# Reshaping a minibinder against a Phytoplasma toprim domain protein

The target, a toprim domain-containing protein from Phytoplasma: NFSQTPTFHFSYRFFEVLPFIKQTKTIIIHEGFFDVISCWQNGIKNVVGLICVAQLLSQSQLEILKKENIKVIIALDNDETGQKRSEALGEQLKEANILYEIRRILPPYDQTCKDVDDLLRQYGKETYQKCFLDPYLSYKKAKKKIIVDLAVHFFGEDKVEVIN

The starting minibinder: MSEREKAERAFMDAVERGDAALAVAIFEEAAKQKDSPPETIKLHAAGMDFLRQDPDPNMADMASRIYDILLALL

Computed backbone of the complex, before any changes:
Amino acid sequence: NFSQTPTFHFSYRFFEVLPFIKQTKTIIIHEGFFDVISCWQNGIKNVVGLICVAQLLSQSQLEILKKENIKVIIALDNDETGQKRSEALGEQLKEANILYEIRRILPPYDQTCKDVDDLLRQYGKETYQKCFLDPYLSYKKAKKKIIVDLAVHFFGEDKVEVIN
Amino acid sequence: MSEREKAERAFMDAVERGDAALAVAIFEEAAKQKDSPPETIKLHAAGMDFLRQDPDPNMADMASRIYDILLALL
């Protein structure tokens, strides 16, 4: 008994949205059914939802994402359950050598928006794109890590191997 | 606070405000005093090579000059 039943899609409308995923080279995973509907109503169609707790991608879905060189944006709810599910999906994608990022609703919008449906209704598509699709945020994070790693090495303590 | 911690703070502050010349000077002194394996130097040089393309001219300048310092250590 895997994490889904015969009465549920493993990922909401994965094969139905596959053409949009291939066109954008990106798939966005949201936590719920209403989040996906809200995205579609706003013209964002390369999205799928998790229908049940602990749902992971099937082997055939992983093979398609890998074959088509699709980047995965994990964008679940910003709570403890969403964090655990994000980690589980991330490990699955890492093991499959699929490029992914974990994204969240950004401050200050996270103060009034519990999920993506709230975000789209309160702030619209442009803010959604800022939170989940802006490549500058990925670059900014990488830039900071590069500089911090340099500083840690060259200004950090030496390994003491020949103090005498 | 140790002299190393003071230097690190000064470096990060200079980077943050875009003072490329100061950041490079602080880095160069630290690099002369650190015995780094060649593989480690190459890793950090690759990072600086990536940042040489940064749209901020202060970041690009700093990264280019630190890149050159790192290559000189090889």
């Amino acid at each position: 008994n895997f994490s889904q039943t015969p009465t549920f899609h493993f990922s909401y409308r994965f094969f139905e949205v596959l053409p949009f995923i291939k066109q954008t080279k990106t798939i966005i995973i949201h936590e719920g059914f209403f989040d996906v509907i809200s995205c579609w109503q706003n013209g964002i169609k390369n999205v799928v939802g998790l229908i049940c707790v602990a749902q992971l991608l099937s082997q055939s879905q992983l093979e398609i994402l890998k074959k088509e060189n699709i980047k995965v944006i994990i964008a679940l709810d910003n709570d403890e359950t969403g964090q655990k599910r994000s980690e589980a999906l991330g490990e699955q994608l890492k093991e499959a050598n699929i490029l992914y990022e974990i994204r969240r609703i950004l401050p200050p919008y996270d103060q009034t928006c519990k999920d993506v449906d709230d975000l789209l209704r309160q702030y619209g598509k442009e803010t959604y794109q800022k939170c989940f699709l802006d490549p500058y945020l990925s670059y900014k994070k990488a830039k900071k890590k590069i500089i911090v790693d340099l500083a840690v090495h060259f200004f950090g303590e030496d390994k003491v191997e020949v103090i005498n | 606070m140790s002299e190393r911690e003071k230097a690190e703070r000064a470096f990060m502050d200079a980077v943050e405000r875009g003072d490329a010349a100061l950041a490079v000077a602080i880095f160069e002194e630290a690099a002369k005093q650190k015995d780094s394996p060649p593989e480690t130097i190459k890793l950090h040089a690759a990072g600086m090579d990536f940042l040489r393309q940064d749209p901020d001219p202060n970041m690009a300048d700093m990264a280019s000059r630190i890149y050159d310092i790192l290559l000189a250590l090889l």

The binder's four helices gathered around a largely hydrophobic, helical stretch of the target, with Tyr139 and Lys143 at one end, Ile146, Ile147 and Leu150 in the middle, and His153, Phe154 and Phe155 at the other. The binder had 74 residues, so any higher number below belongs to the target.

All structures and effects here came from computation, not experiment. Each step started from the best design so far and was judged against it.

## Around the target's Phe154 and Phe155

Step 1 put leucine in place of Phe11 and phenylalanine in place of Met48, and predicted binding stayed about level. Leu11, on the first helix, kept the target's Ala151 and Phe155 but lost Leu150. Phe48, on the third, kept Leu150 and added Ile146 and Ile147. One side chain's growth may have offset the other's shrinkage. Neither change was kept.

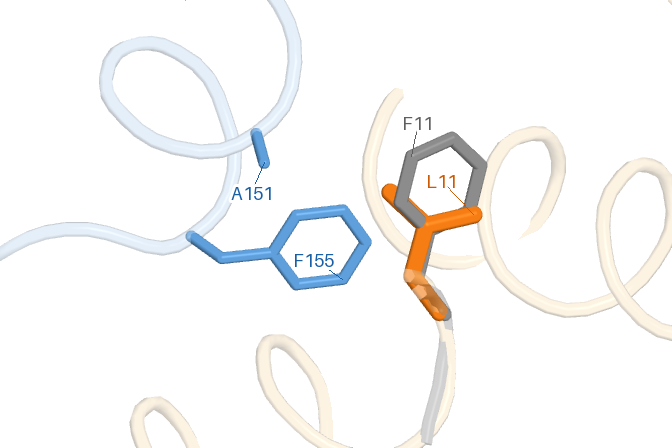
Leucine in place of Phe11 near Ala151 and Phe155, with the old side chain gray, the new one orange and target residues blue. In every panel, a dashed line is a polar contact in that particular model; the text follows the consensus of the predictions, so the two can differ.

In step 2, the variant with histidine in place of Arg4 and leucine in place of Ser36 was predicted to bind about as tightly as before, and was set aside. His4 gave up a hydrogen bond to the Gly156 backbone and a salt bridge with Asp158. Leu36 traded a hydrogen bond to His153 for packing against His153 and Phe154, while the binder's His44 picked up a hydrogen bond to His153.

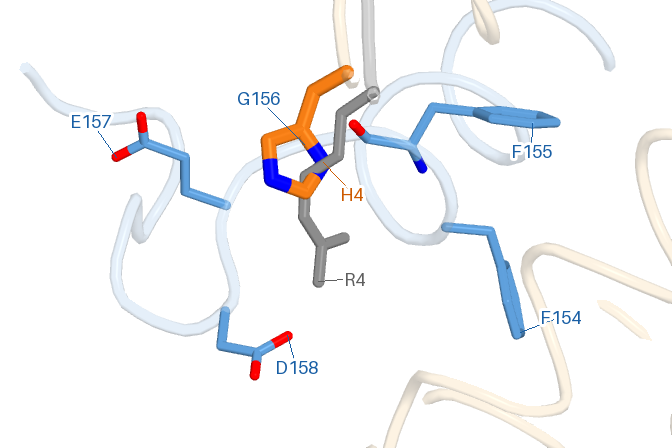
Histidine in place of Arg4, with target residues Phe154 through Asp158.

Step 3 combined valine in place of Arg4, phenylalanine in place of Ala7, asparagine in place of Leu51 and leucine in place of Ile66. Expected affinity fell sharply, and no reliable complex emerged. Leu51 had covered the target's Ile146 and Ile147, a poor setting for a polar amide, and a ring at position 7 may have crowded Phe155. Any of the four could have contributed.

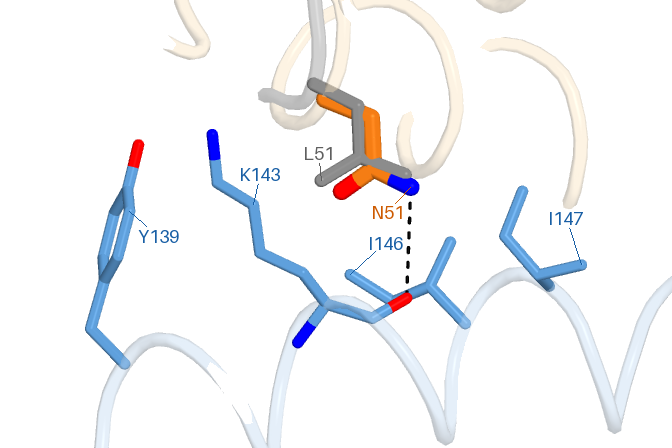
Asparagine in place of Leu51, with the target's Tyr139, Lys143, Ile146 and Ile147.

Step 4 tried methionine in place of Phe11 with threonine in place of Asp54, which weakened predicted binding and left the binder's placement uncertain. Asp54, in a loop, had made a hydrogen bond to Tyr139 and a salt bridge with Lys143. Neutral threonine cannot form that salt bridge, though the loss of the Phe11 ring may also have mattered.

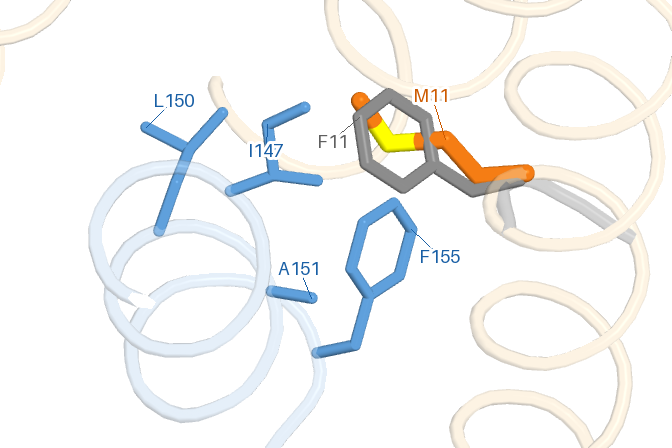
Methionine in place of Phe11, overlaid on the earlier pose with Ile147, Leu150, Ala151 and Phe155.

With isoleucine in place of Phe11 and methionine in place of Ala30, the step 5 variant was predicted to bind less tightly, again without a trustworthy pose. Both original residues had rested against the target's Phe155. A branched side chain at 11 and a longer one at 30 may have fitted poorly around that ring.

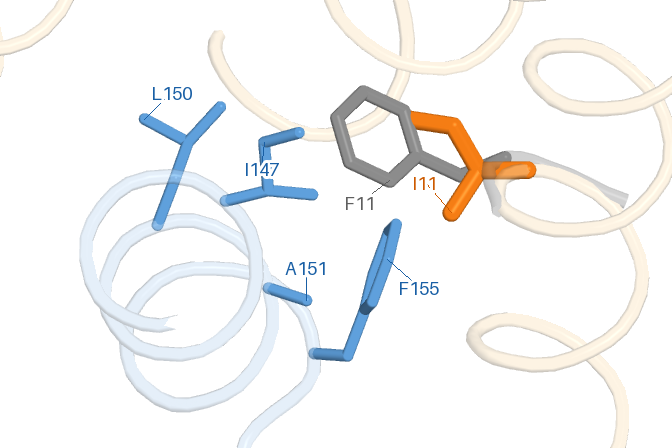
Isoleucine in place of Phe11, with the target's Ile147, Leu150, Ala151 and Phe155.

In step 6, lysine in place of Arg4 and phenylalanine in place of Glu8 were expected to leave affinity intact. Lys4 simply leaned on Phe155, and Phe8 added Val152 to the glutamate's contacts with Ala151 and Phe155. The target's Asp158 lost its salt bridges with both Arg4 and Lys34, suggesting that these were dispensable or that the new packing compensated. The starting design stayed.

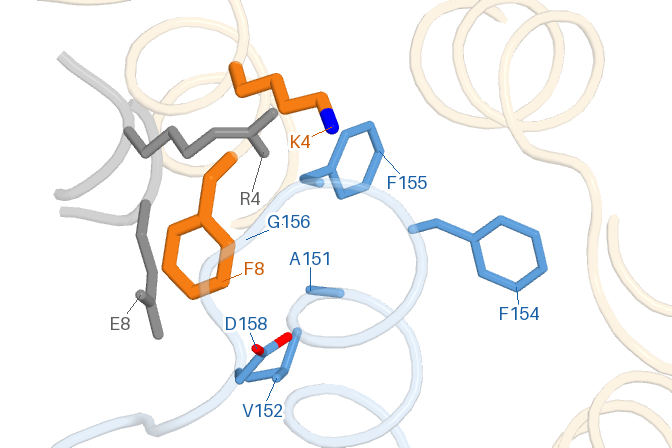
Phenylalanine in place of Glu8 and lysine in place of Arg4, near Ala151, Val152, Phe155 and Asp158.

Step 7 put alanine in place of Ile26 and methionine in place of Ala31, with little effect on predicted binding. On this second helix, Ala26 only grazed the Phe155 that isoleucine had pressed against, while Met31 met Phe154 just as alanine had. Arg4 gained a hydrogen bond to the Phe155 backbone. Neither change went forward.

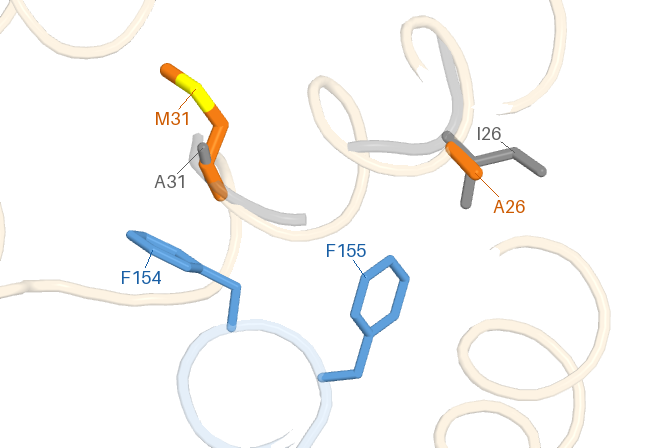
Methionine in place of Ala31 and alanine in place of Ile26, beside Phe154 and Phe155.

## The third helix and its neighbors

The step 8 variant, with methionine in place of Glu8 and tryptophan in place of Gly47, was predicted to bind more tightly and became the best design so far. Met8 touched the same Ala151 and Phe155 as before. Gly47 had only brushed Ile146, but tryptophan's broad ring lay against Ile146, Arg104, Pro107 and Asp110. Nearby Phe50 gained Arg104 and Leu106, though Phe11 lost Leu150. The binder now covered a target loop beside the original site.

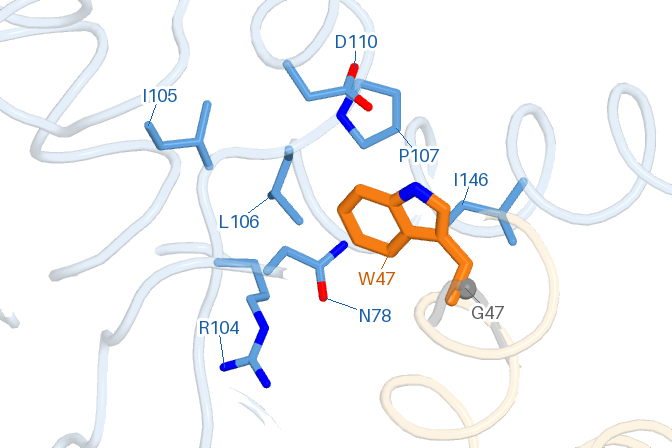
Tryptophan in place of Gly47, with the target's Arg104, Pro107, Asp110 and Ile146.

In step 9, asparagine in place of Gln33 and glycine in place of Trp47 lowered expected affinity. Position 33 had no stable target contact either way. Removing the ring erased its contacts with the loop, and Phe50 let go of Arg104 and Leu106. Since Met8 was still present, this pointed to tryptophan as the likely source of the previous gain.

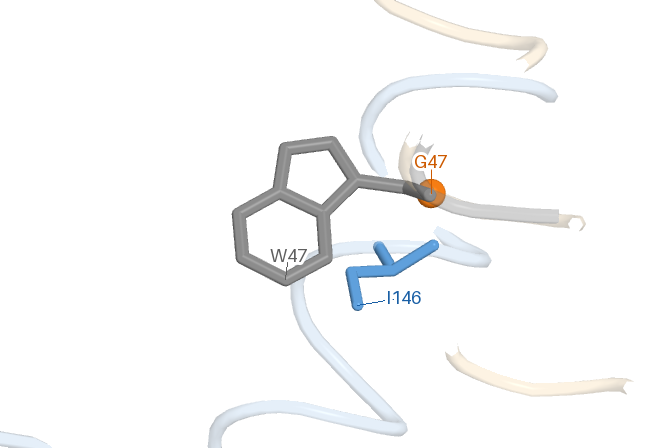
Glycine in place of Trp47, beside the target's Ile146.

Step 10 tried methionine in place of Phe27 with serine in place of Ala46. Predicted binding improved, and both were kept. Met27 retained Leu150 and Phe154 and also reached Phe155. Ala46 had hardly met the target, whereas Ser46 hydrogen-bonded to Asn78, Gln83 and Arg104, also engaging Arg104 through a backbone hydrogen bond. A small hydroxyl seemed well suited to this polar spot, though the credit was shared.

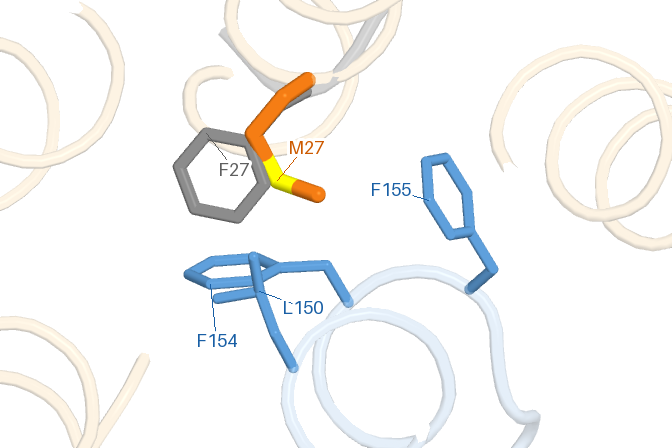
Methionine in place of Phe27, with the target's Leu150, Phe154 and Phe155.

Carrying alanine in place of Ser46 and lysine in place of Gln53, the step 11 variant was predicted to bind far less tightly. Position 46 lost all its hydrogen bonds, and Lys53 did not replace the glutamine's bond to the Ile102 backbone. Trp47 also slipped off Arg104 and Asp110. Together, the two polar residues had apparently helped hold the third helix in position.

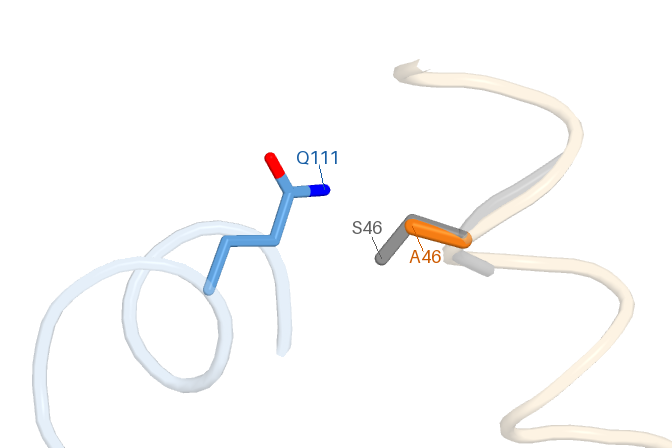
Alanine in place of Ser46, near the target's Gln111.

Step 12 brought isoleucine in place of Val15, threonine in place of Ala31, asparagine in place of Asp49 and phenylalanine in place of Met59. Expected affinity rose, and all four went forward. Asn49 made a hydrogen bond to Glu87, an acid that aspartate would tend to repel. Thr31 settled against Phe154, and Phe59, on the fourth helix, added Ile147 to its contact with Lys143. Ile15 touched Ile147 less than valine had. No single change could be credited.

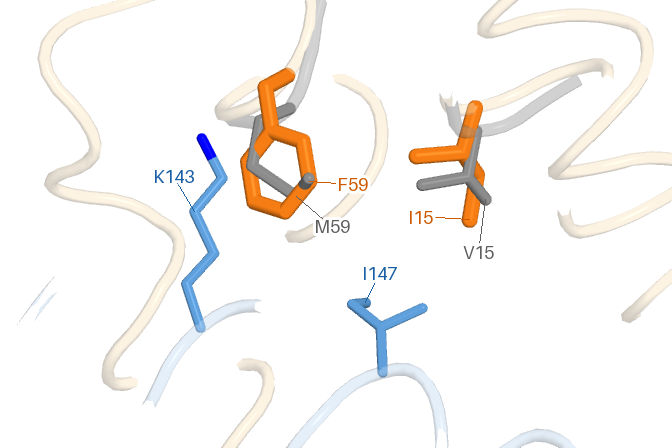
Phenylalanine in place of Met59 and isoleucine in place of Val15, with Lys143 and Ile147.

Step 13 tried tryptophan in place of Ala30, isoleucine in place of Ser36, arginine in place of Lys42 and methionine in place of Trp47. Predicted binding dropped steeply, with no dependable pose. The changes removed the ring covering the Arg104 loop and the hydroxyl bonded to His153, and put bulk beside Phe155. Lys42 had only skimmed Glu80. As in step 5, enlarging Ala30 accompanied a loss, without proving its cause.

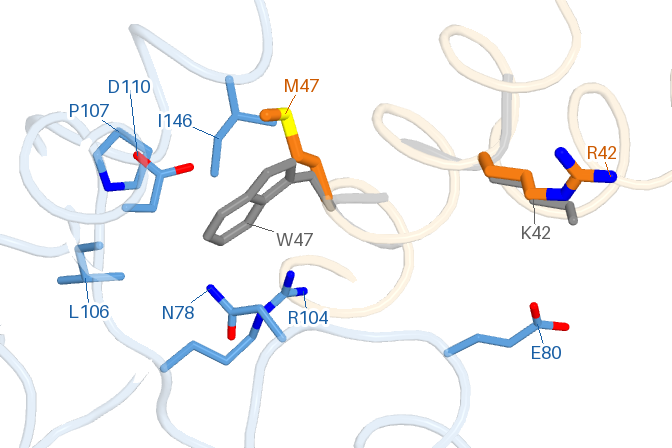
Methionine in place of Trp47 and arginine in place of Lys42, overlaid on the earlier pose near Glu80, Arg104 and Pro107.

## From Ile102 and Tyr139 across the site

In step 14, the variant with leucine in place of Arg4 and phenylalanine in place of Leu51 was predicted to bind about as well as the best design so far, and was not kept. Leu4 exchanged hydrogen bonds to the target backbone for contact with Glu157, while staying against Phe155. Phe51 held Tyr139, Lys143 and Ile146 but lost Ile147, so the larger side chain brought no wider coverage.

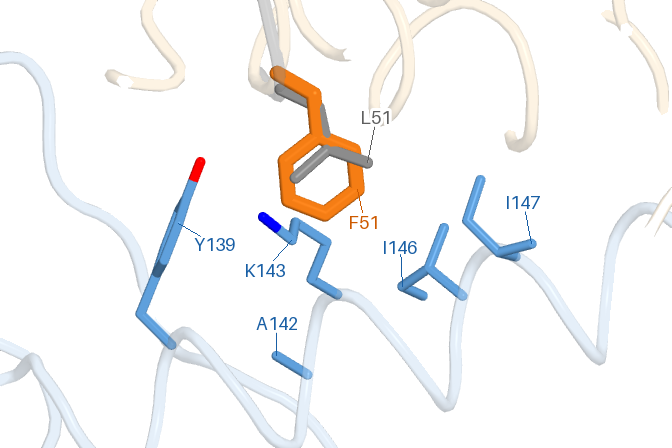
Phenylalanine in place of Leu51, with the target's Tyr139, Lys143, Ile146 and Ile147.

In step 15, serine in place of Gln53 and tyrosine in place of Leu70 cut expected affinity heavily. The binder shifted. Ser53 met Gln83 and hydrogen-bonded to Arg104, abandoning the Ile102 backbone. Tyr70 added Leu150 to its contact with Phe154, but Lys34 lost its bond to the His153 backbone. The new contacts apparently did not repay the disruption.

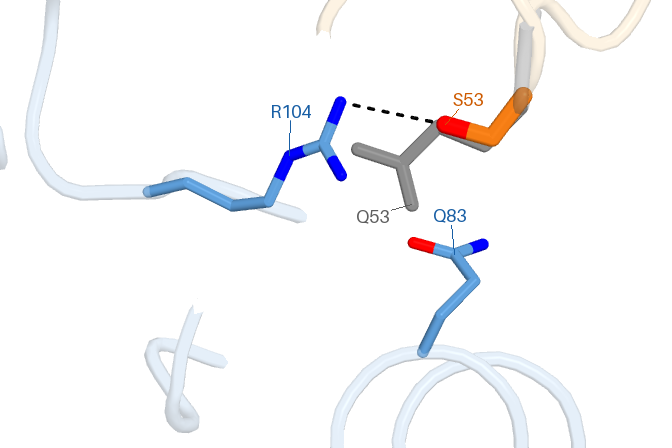
Serine in place of Gln53, with the target's Gln83 and Arg104.

Step 16 put phenylalanine in place of Glu5 and methionine in place of Leu51. Predicted binding strengthened, making this the best design so far. Position 5 had no lasting target contact before or after, and Met51 touched the same Tyr139, Lys143, Ile146 and Ile147 as leucine. Ile66 regained Leu150 while a few other contacts faded. The contacts did not clearly explain the gain.

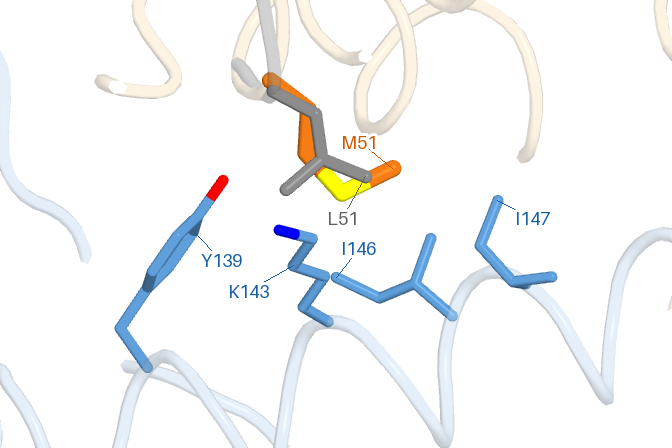
Methionine in place of Leu51, with the target's Tyr139, Lys143, Ile146 and Ile147.

The step 17 variant had leucine in place of Met8, histidine in place of Ser46, glutamine in place of Phe50 and tyrosine in place of Phe59, and was predicted to bind much less tightly. Leu8 preserved its contacts, but His46 lost serine's hydrogen bonds and Tyr59 lost Ile147. Phe50 had spanned Ile102, Arg103, Arg104, Leu106 and Tyr139, of which glutamine kept only Tyr139. Trp47 came away from the loop too, suggesting that these neighbors depended on one another.

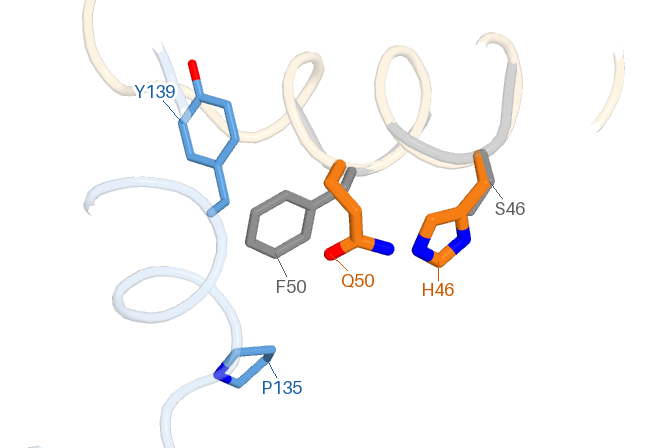
Glutamine in place of Phe50 and histidine in place of Ser46, with Pro135 and Tyr139.

In step 18, leucine in place of Phe11, arginine in place of Met27, asparagine in place of Lys34 and isoleucine in place of Ser46 greatly lowered expected affinity, leaving no credible pose. Arginine brought charge to a position that had faced Leu150, Phe154 and Phe155. Asparagine shortened the residue that had reached His153, and isoleucine lacked serine's hydroxyl. Leu11 had been tolerated in step 1, albeit with Phe48, so the other changes seemed likelier causes.

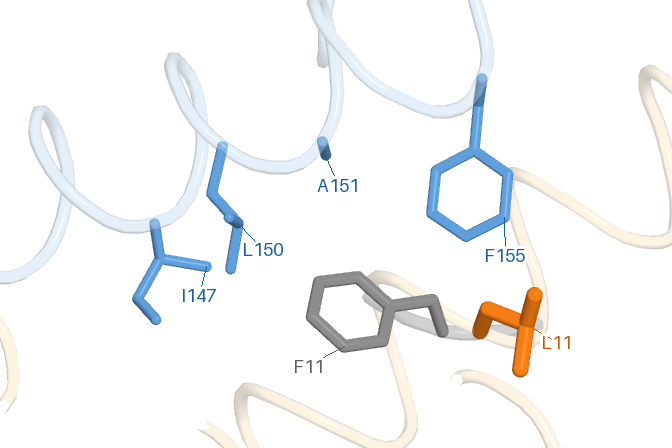
Leucine in place of Phe11, overlaid on the earlier pose with Ile147, Leu150, Ala151 and Phe155.

## The whole interface

The best design overall came from step 16 and carried the changes from steps 8, 10, 12 and 16. It was predicted to bind far better than the start, with a confidently modelled interface.

Its sequence: MSERFKAMRAFMDAIERGDAALAVAIMEEATKQKDSPPETIKLHASWMNFMRQDPDPNFADMASRIYDILLALL

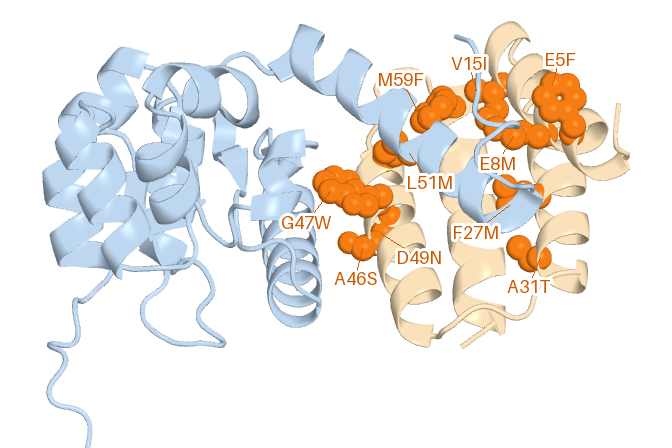
The final complex, with the target pale blue, the binder pale orange and side chains that differ from the start as orange spheres.

The predictions favored hydrophobic cover along the target's helix: binder residues Phe11 and Met27 around Phe155, and Met51 and Phe59 around Lys143 and Ile147. Lys34 and Ser36 hydrogen-bonded to His153 at one end, while Asp54 met Tyr139 and Lys143 at the other. Position 4 accepted several different side chains.

They also favored extending the third helix's reach to the target's Arg104 region. That meant large aromatics at 47 and 50, a small hydroxyl at 46 for Gln83 and Arg104, a neutral amide at 49 for Glu87, and glutamine at 53 for the Ile102 backbone.

The things to avoid were less certain, because changes always came in groups. The predictions went against designs that removed the rings at 47 or 50, replaced Ser46 or Gln53, enlarged Ala30, or put polar or charged side chains into the hydrophobic positions 27 and 51.